Scientist: The target is a GIY-YIG nuclease family protein from Brachybacterium, possibly just one domain of it.

Target sequence: MSRRHTHFVYRCLDTEGRVIYVGCTKDVAARMKQHGKTGIAEQTHRLRVTVHPSRDTALEVEREQIALHEPRLNRQIYLMDIASWPEAKLRERLQAELKRRPRVHFRGDANSAIRCLRREYARRFGPMTPTPGSKEQA

Starting binder: SEDEEIIREAEEIERNLDRMSLEEAEEALEKLARILASIPHSKKALRYRVADSMVKVGQRIGILRRERYGPGPFNRFVIDYNQ

The predicted pose of the binder on its target:
């Protein structure tokens, strides 16, 4: 059978069963080796995979799964319902994204994620105040 | 060594994968899962090597299930990495 058009949507789950990453690929084994370089594979306890007949179908499912699970390691923040997030969740996620190495190009990269989170935080809560534990002194 | 035997068995499964029936691939995945469960967690590289083989077998199973049953719940698989 030809694998030319077959695509996989995979969910990486942690030990508590939470979905921490969602991806779409033609080769899950190769993709998980790449994730070994970024630490995603090390945090993965269970891998759940679905098989799809085309790239477009798989991409739709991937987007749906990212929106549904809001995985902490995906950077496609624009797919997530961040308007519904509590202030603390927005703050925590923005801080986590700021610690990650930025990717330098198109929509959906780390810079795009940071901009989306900052814009939403400011819209709802005004300027972000420093976390209490980040102040060192008087 | 026992580690080398595990790797050779995983490699043989991978070599035969394209010729396996769905039932044979399902048996191979179960065998790899038992092998993974037997490897101490301290042997991380060996565990990842076996898990990599399990993903390859699972991909084949997913394709074969879709061919036999069409779209639906049968065209999916699960790999337990750190059991």
């Amino acid at each position: 059978m030809s694998r030319r058009h077959t695509h996989f949507v995979y969910r990486c789950l942690d030990t508590e069963g939470r979905v921490i990453y969602v991806g779409c690929t033609k080769d899950v084994a190769a993709r998980m080796k790449q994730h070994g370089k970024t630490g995603i594979a090390e945090q993965t306890h269970r891998l759940r995979v679905t098989v799809h007949p085309s790239r477009d179908t798989a991409l739709e499912v991937e987007r749906e799964q990212i929106a549904l699970h809001e995985p902490r390691l995906n950077r496609q923040i624009y797919l997530m319902d961040i308007a519904s997030w509590p202030e603390a969740k927005l703050r925590e996620r923005l801080q986590a994204e700021l610690k990650r190495r930025p990717r330098v190009h198109f929509r959906g990269d780390a810079n795009s994620a940071i901009r989306c989170l900052r814009r939403e935080y400011a819209r709802r809560f005004g300027p972000m105040t420093p976390t209490p534990g980040s102040k060192e002194q008087a | 060594s026992e580690d080398e035997e595990i790797i050779r068995e995983a490699e043989e499964i991978e070599r035969n994968l394209d010729r396996m029936s769905l039932e044979e691939a399902e048996e191979a995945l179960e065998k790899l899962a038992r092998i993974l469960a037997s490897i101490p967690h301290s042997k991380k590289a060996l565990r990842y090597r076996v898990a990599d083989s399990m993903v390859k077998v699972g991909q084949r199973i997913g394709i074969l299930r879709r061919e036999r049953y069409g779209p639906g719940p049968f065209n999916r698989f699960v790999i337990d990495y750190n059991q």

Colleague: All the structures and changes in binding discussed here come from computation, not measurement.

Scientist: What does I79Y+Y81W do? Binder I79, on the strand, pairs its backbone with target L47. Y81, in the following loop, lies against target M32, T44 and L47 and makes a backbone hydrogen bond with H45.

Colleague: The mutant is predicted to bind much more weakly, with no reliable placement on the target. Two enlarged side chains may crowd this end of the strand, though either alone could be responsible.

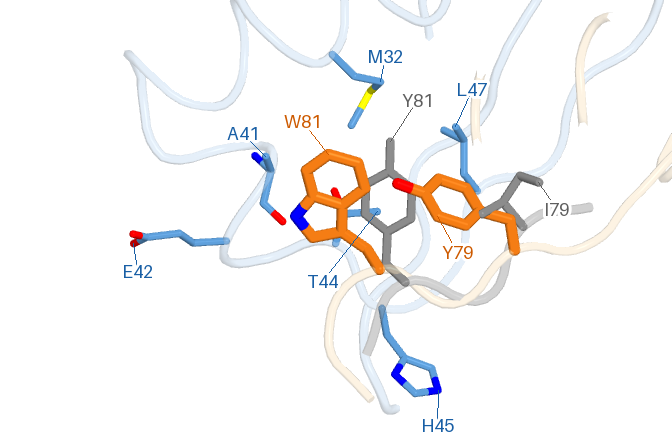
Binder mutations I79Y+Y81W near target M32, T44, H45 and L47, with old side chains gray, new ones orange and target residues blue. These views use one predicted model apiece and draw its polar contacts as dashes; the discussion ignores those that don't recur across predictions.

Scientist: And E67L+N75L? E67, in the binder's third helix, grazes target M1, while loop residue N75 forms a backbone hydrogen bond with target V51.

Colleague: Computed binding goes down sharply, and the pose becomes uncertain. Leucine could make the same backbone bond, so the old contacts don't explain this. Perhaps the loop needs conformations that asparagine adopts more easily.

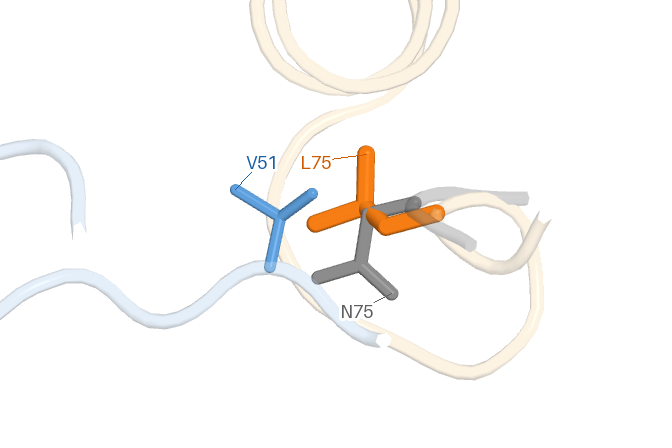
Binder mutation N75L beside target V51.

Scientist: What about Q59A+V78P? Q59, in the third helix, rests against target F8, D27 and V28 and hydrogen-bonds to V28's backbone. Strand residue V78 touches target R46 and R48.

Colleague: That is predicted to be highly deleterious, leaving no trustworthy complex. Both are plausible causes: alanine gives up glutamine's reach and hydrogen bond, while proline tends to distort a strand.

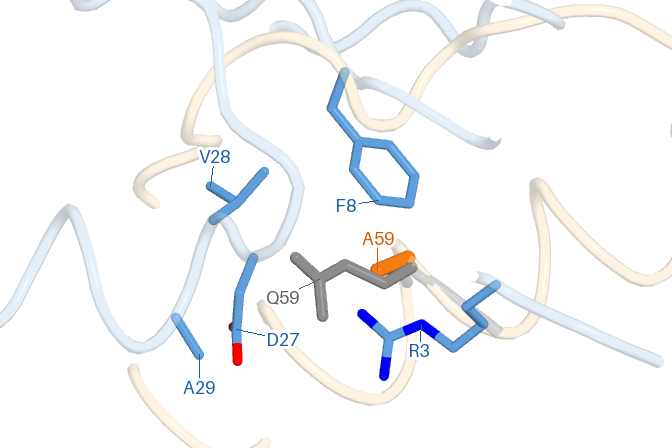
Binder mutation Q59A, overlaid on the working design's pose, near target F8, D27 and V28.

Scientist: How does Y48Q+D52S fare? Both sit in the third helix, where Y48 brushes target A41 and E42, and D52 forms a salt bridge with target K33.

Colleague: It is predicted to bind far more weakly, without a settled pose. It removes an aromatic ring and a charge pair together, so I can't tell which matters.

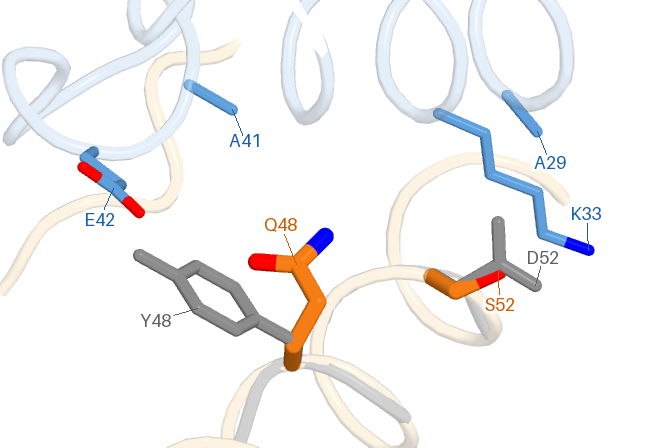
Binder mutations Y48Q+D52S, overlaid on the working design's pose, near target K33, A41 and E42.

Scientist: Then Y48D+K56R? This changes the same tyrosine, plus helix residue K56, which touches target A29 and sits near the like charge of target K33.

Colleague: Computed binding drops steeply, and the placement is again unreliable. Arginine keeps the positive charge near K33, and aspartate could repel target E42. Since both mutants lacking Y48 suffer, its ring may matter more than its light contact suggests.

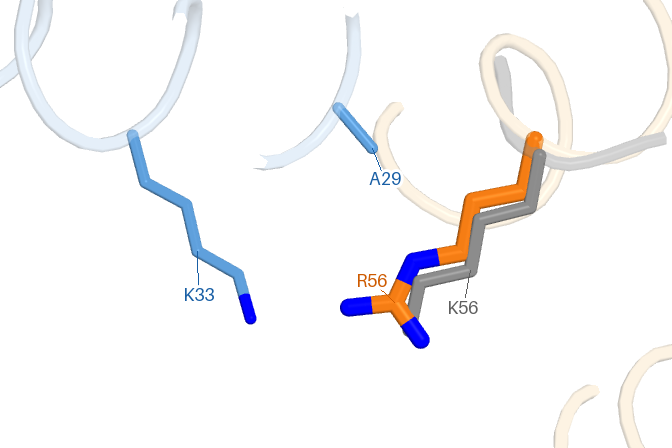
Binder mutation K56R, overlaid on the working design's pose, near target A29 and K33.

Scientist: What happens with D52G+F74H? D52 has that salt bridge to target K33, and loop residue F74 has no persistent target contact.

Colleague: The mutant is predicted to bind more tightly and becomes the working design. G52 just skims target A29, and H74 makes no lasting contact. Binder V55 gains contact with target L47, and K56 is no longer close to target K33, although binder Q83 stops resting against target H45. Glycine may let the helix settle differently, but H74 could contribute too. The salt bridge appears dispensable, which adds to the suspicion that losing Y48 was the earlier problem.

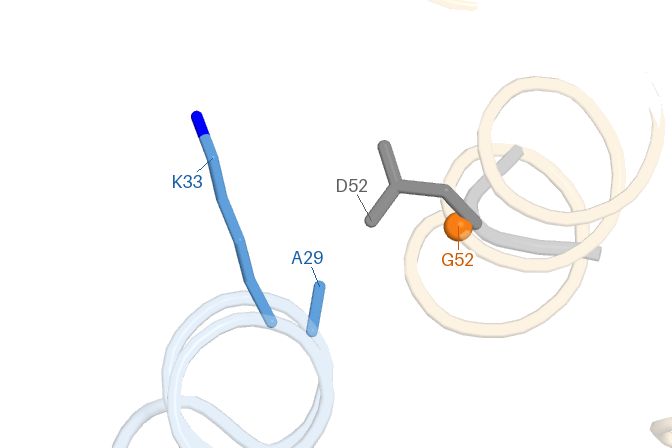
Binder mutation D52G near target A29 and K33.

Scientist: With those carried forward, what about R66K+F77A? Helix residue R66 touches target P53. Strand residue F77 lies against target F8 and V49 and pairs its backbone with V49.

Colleague: The pair is predicted to be very harmful, and no dependable pose emerges. Lysine is a conservative replacement, so I suspect the loss of F77's ring, which would uncover a hydrophobic patch on the target.

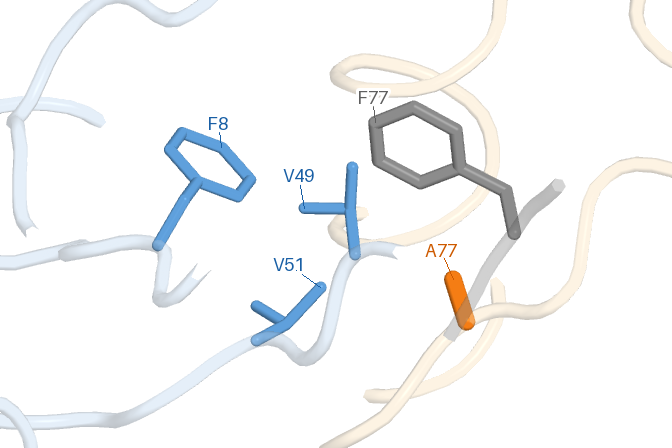
Binder mutation F77A, overlaid on the working design's pose, near target F8, V49 and V51.

Scientist: And V78L+D80Q, both on the strand? V78 contacts target R46 and R48, and D80 forms a salt bridge with R46.

Colleague: Computed binding falls a long way, with the binder's position left uncertain. Glutamine lacks the charge to complement R46, and leucine favors strands less than valine does. Either could loosen the pairing.

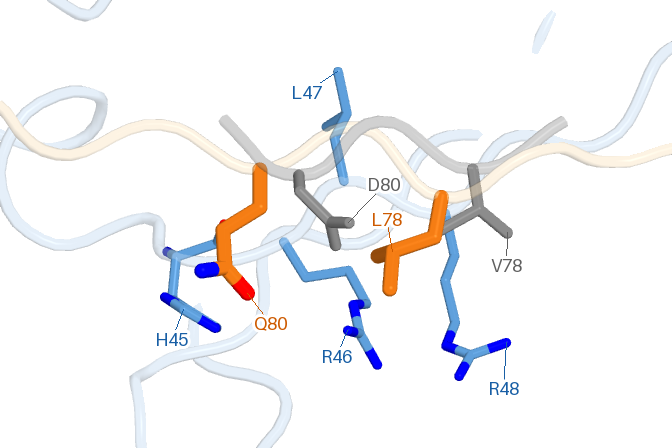
Binder mutations V78L+D80Q, overlaid on the working design's pose, near target R46 and R48.

Scientist: How about K56N+Y81M? K56 touches target A29. Y81 now lies against target T44 and H45, keeping its backbone bond to H45.

Colleague: This mutant is predicted to bind much more weakly and has no convincing placement. Asparagine is shorter than lysine and suits helices poorly, while flexible methionine may not replace a flat ring. Their effects can't be separated.

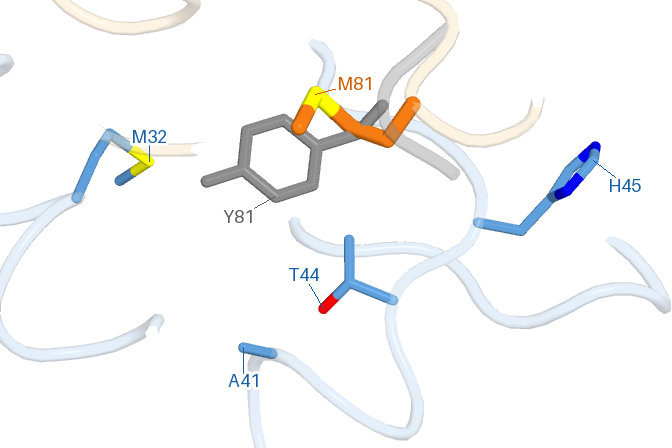
Binder mutation Y81M near target M32, A41, T44 and H45.

Scientist: What does R66Y+R76G give? R66 contacts target P53, and loop residue R76 contacts target T50.

Colleague: It is predicted to be beneficial, so it becomes the working design. Y66 reaches target H5 and V51 as well as P53, while G76 only grazes target V49, T50 and V51. Binder I79 also gains side-chain contact with target L47. The ring probably covers this patch better, and shedding positive charge may help near the target's arginines.

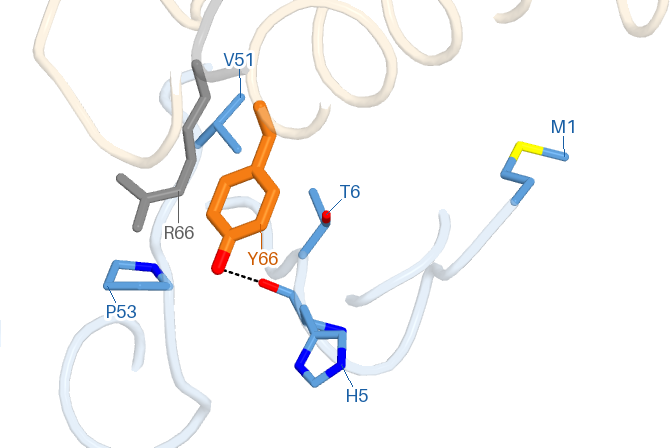
Binder mutation R66Y near target H5, V51 and P53.

Scientist: From there, Q59F+Y81L? Q59 touches target F8 and D27 and hydrogen-bonds to V28's backbone. Y81 contacts target T44, H45 and L47.

Colleague: Computed binding goes down heavily, and the complex can't be placed reliably. A rigid ring may fit poorly in Q59's space, and leucine may underfill Y81's, so hydrophobic character alone seems insufficient.

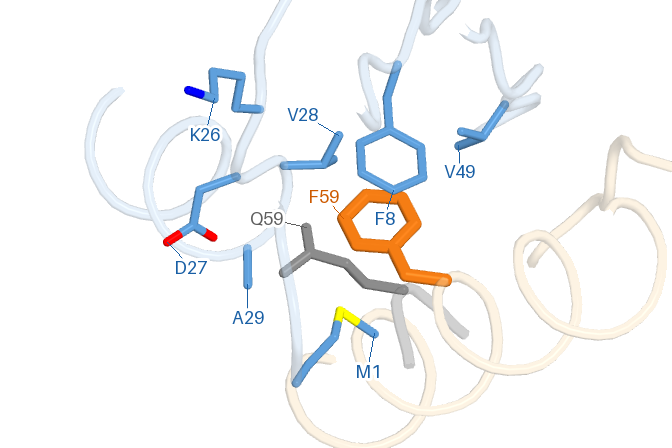
Binder mutation Q59F near target F8, D27, V28 and A29.

Scientist: What about K31Y+A33S? Both are in the binder's second helix, and neither has a lasting target contact.

Colleague: They are predicted to be helpful and join the working design. Neither new residue contacts the target steadily. Elsewhere, binder Y66 gains contact with target M1, E67 hydrogen-bonds to M1's backbone, and N75 meets target T50. Binder I79 loses side-chain contact with target L47, as do Y81 and N82 with H45. The effect is presumably indirect, and the contacts don't reveal its cause.

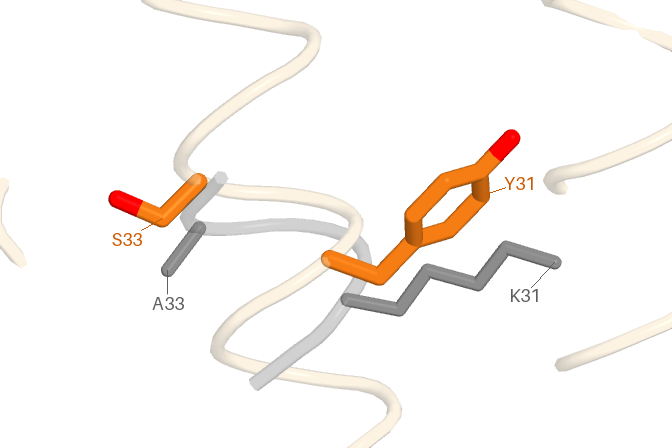
Binder mutations K31Y+A33S, with no target residue close enough to be drawn.

Scientist: And G62M+F77Y on that background? G62, in the third helix, lightly touches target V51. F77 covers target F8 and V49.

Colleague: The mutant is predicted to bind far more weakly. M62 contacts target F8, V49, T50 and V51, whereas Y77 keeps only the backbone pairing with V49. Binder N82 gains hydrogen bonds, but I63, E67 and N75 lose contacts with target T6, M1 and T50, respectively. Methionine may displace the ring from its patch, or the added hydroxyl may be unwelcome there.

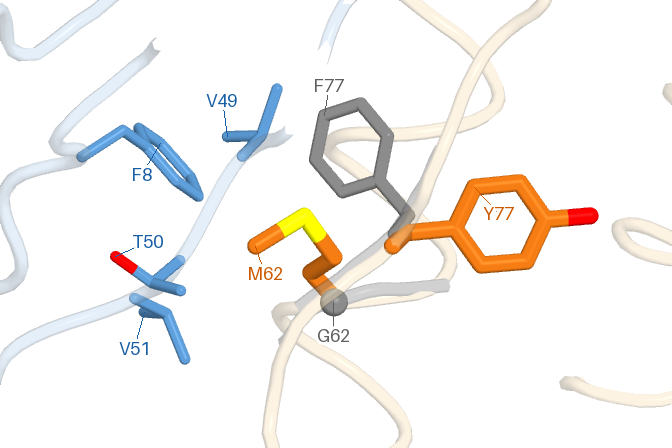
Binder mutations G62M+F77Y near target F8, V49, T50 and V51.

Scientist: How does I79M+Y81R do? I79 pairs with target L47's backbone. Y81 now rests against target M32, A41 and T44 and bonds to H45's backbone.

Colleague: It is predicted to be strongly deleterious. Both backbone bonds survive, but R81 keeps only M32 of those three neighbors. Binder Y48 loses target A41, and I63 loses target R3 and T6, though Y66 regains H5. Tyrosine seems to fit this site especially well: tryptophan, methionine, leucine and arginine all accompany large predicted losses, although always alongside another mutation.

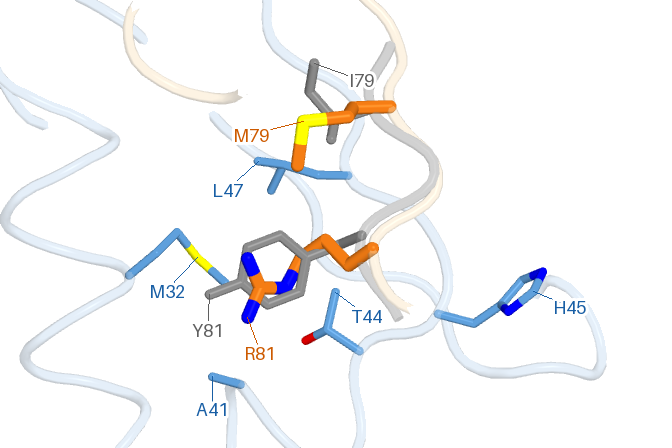
Binder mutations I79M+Y81R near target M32, A41, T44, H45 and L47.

Scientist: What about Q59M+G76E? Q59 contacts target F8, D27 and V28 and hydrogen-bonds to the backbones of V28 and A29. G76 skims target V49, T50 and V51.

Colleague: That is predicted to be neutral, so the working design stays. M59 keeps the three neighbors without the hydrogen bonds. E76 forms salt bridges with target R11 and R48 and touches T50, while binder Y48, Y66 and N75 lose contact with target A41, V51 and T50, respectively. Gains may offset losses, or methionine's similar shape may simply suffice at 59.

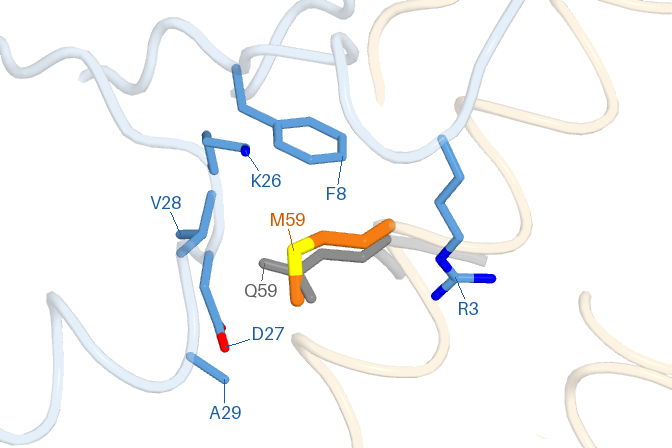
Binder mutation Q59M near target F8, D27, V28 and A29.

Scientist: And Q59P+I79V? Q59 has those same contacts and hydrogen bonds, and I79 its backbone pairing with target L47.

Colleague: Computed binding plunges, leaving no credible pose. Valine is a mild change for a strand, so the likelier cause is proline, which disrupts helices and lacks glutamine's reach.

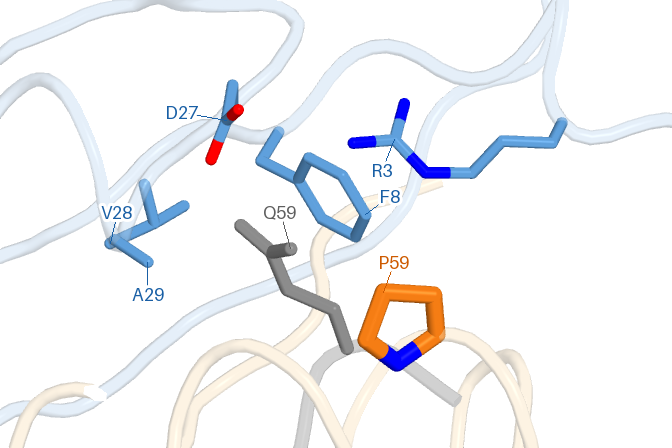
Binder mutation Q59P, overlaid on the working design's pose, near target F8, D27, V28 and A29.

Scientist: Which design is best overall?

Colleague: The one carrying K31Y+A33S+D52G+R66Y+F74H+R76G. It is predicted to bind much more tightly than the starting binder, with a confidently modelled interface.

Its sequence: SEDEEIIREAEEIERNLDRMSLEEAEEALEYLSRILASIPHSKKALRYRVAGSMVKVGQRIGILRYERYGPGPHNGFVIDYNQ

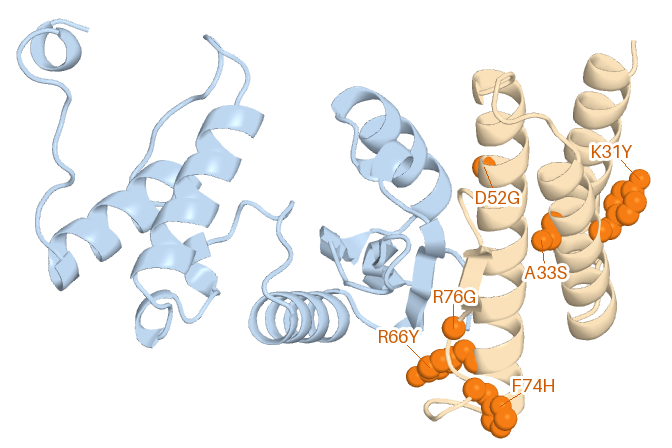
The whole final complex, with the target pale blue, the binder pale orange and side chains that differ from the start as orange spheres.

Scientist: So what does this target want from a binder?

Colleague: The predictions favor a strand paired with the target's backbone from H45 to V51, with a helix alongside. Along that binder segment, they favor N75, phenylalanine at 77 over target F8 and V49, β-branched residues at 78 and 79, aspartate at 80 facing target R46, and tyrosine at 81 against target M32, A41 and T44.

On the helix, they favor tyrosine at 48 beside target A41, V55 and K56 against target A29, and tyrosine at 66 over target V51 and P53. Position 59 suits a long, unbranched side chain near target F8 and V28, either glutamine or possibly methionine. Glycine suits 52 and 62, and 76 accepts glycine or glutamate.

They argue against proline in the helix or strand, bulk at 62, and replacing the aromatics at 48, 77 and 81. Because every mutant changes two residues, each single-position preference remains an inference.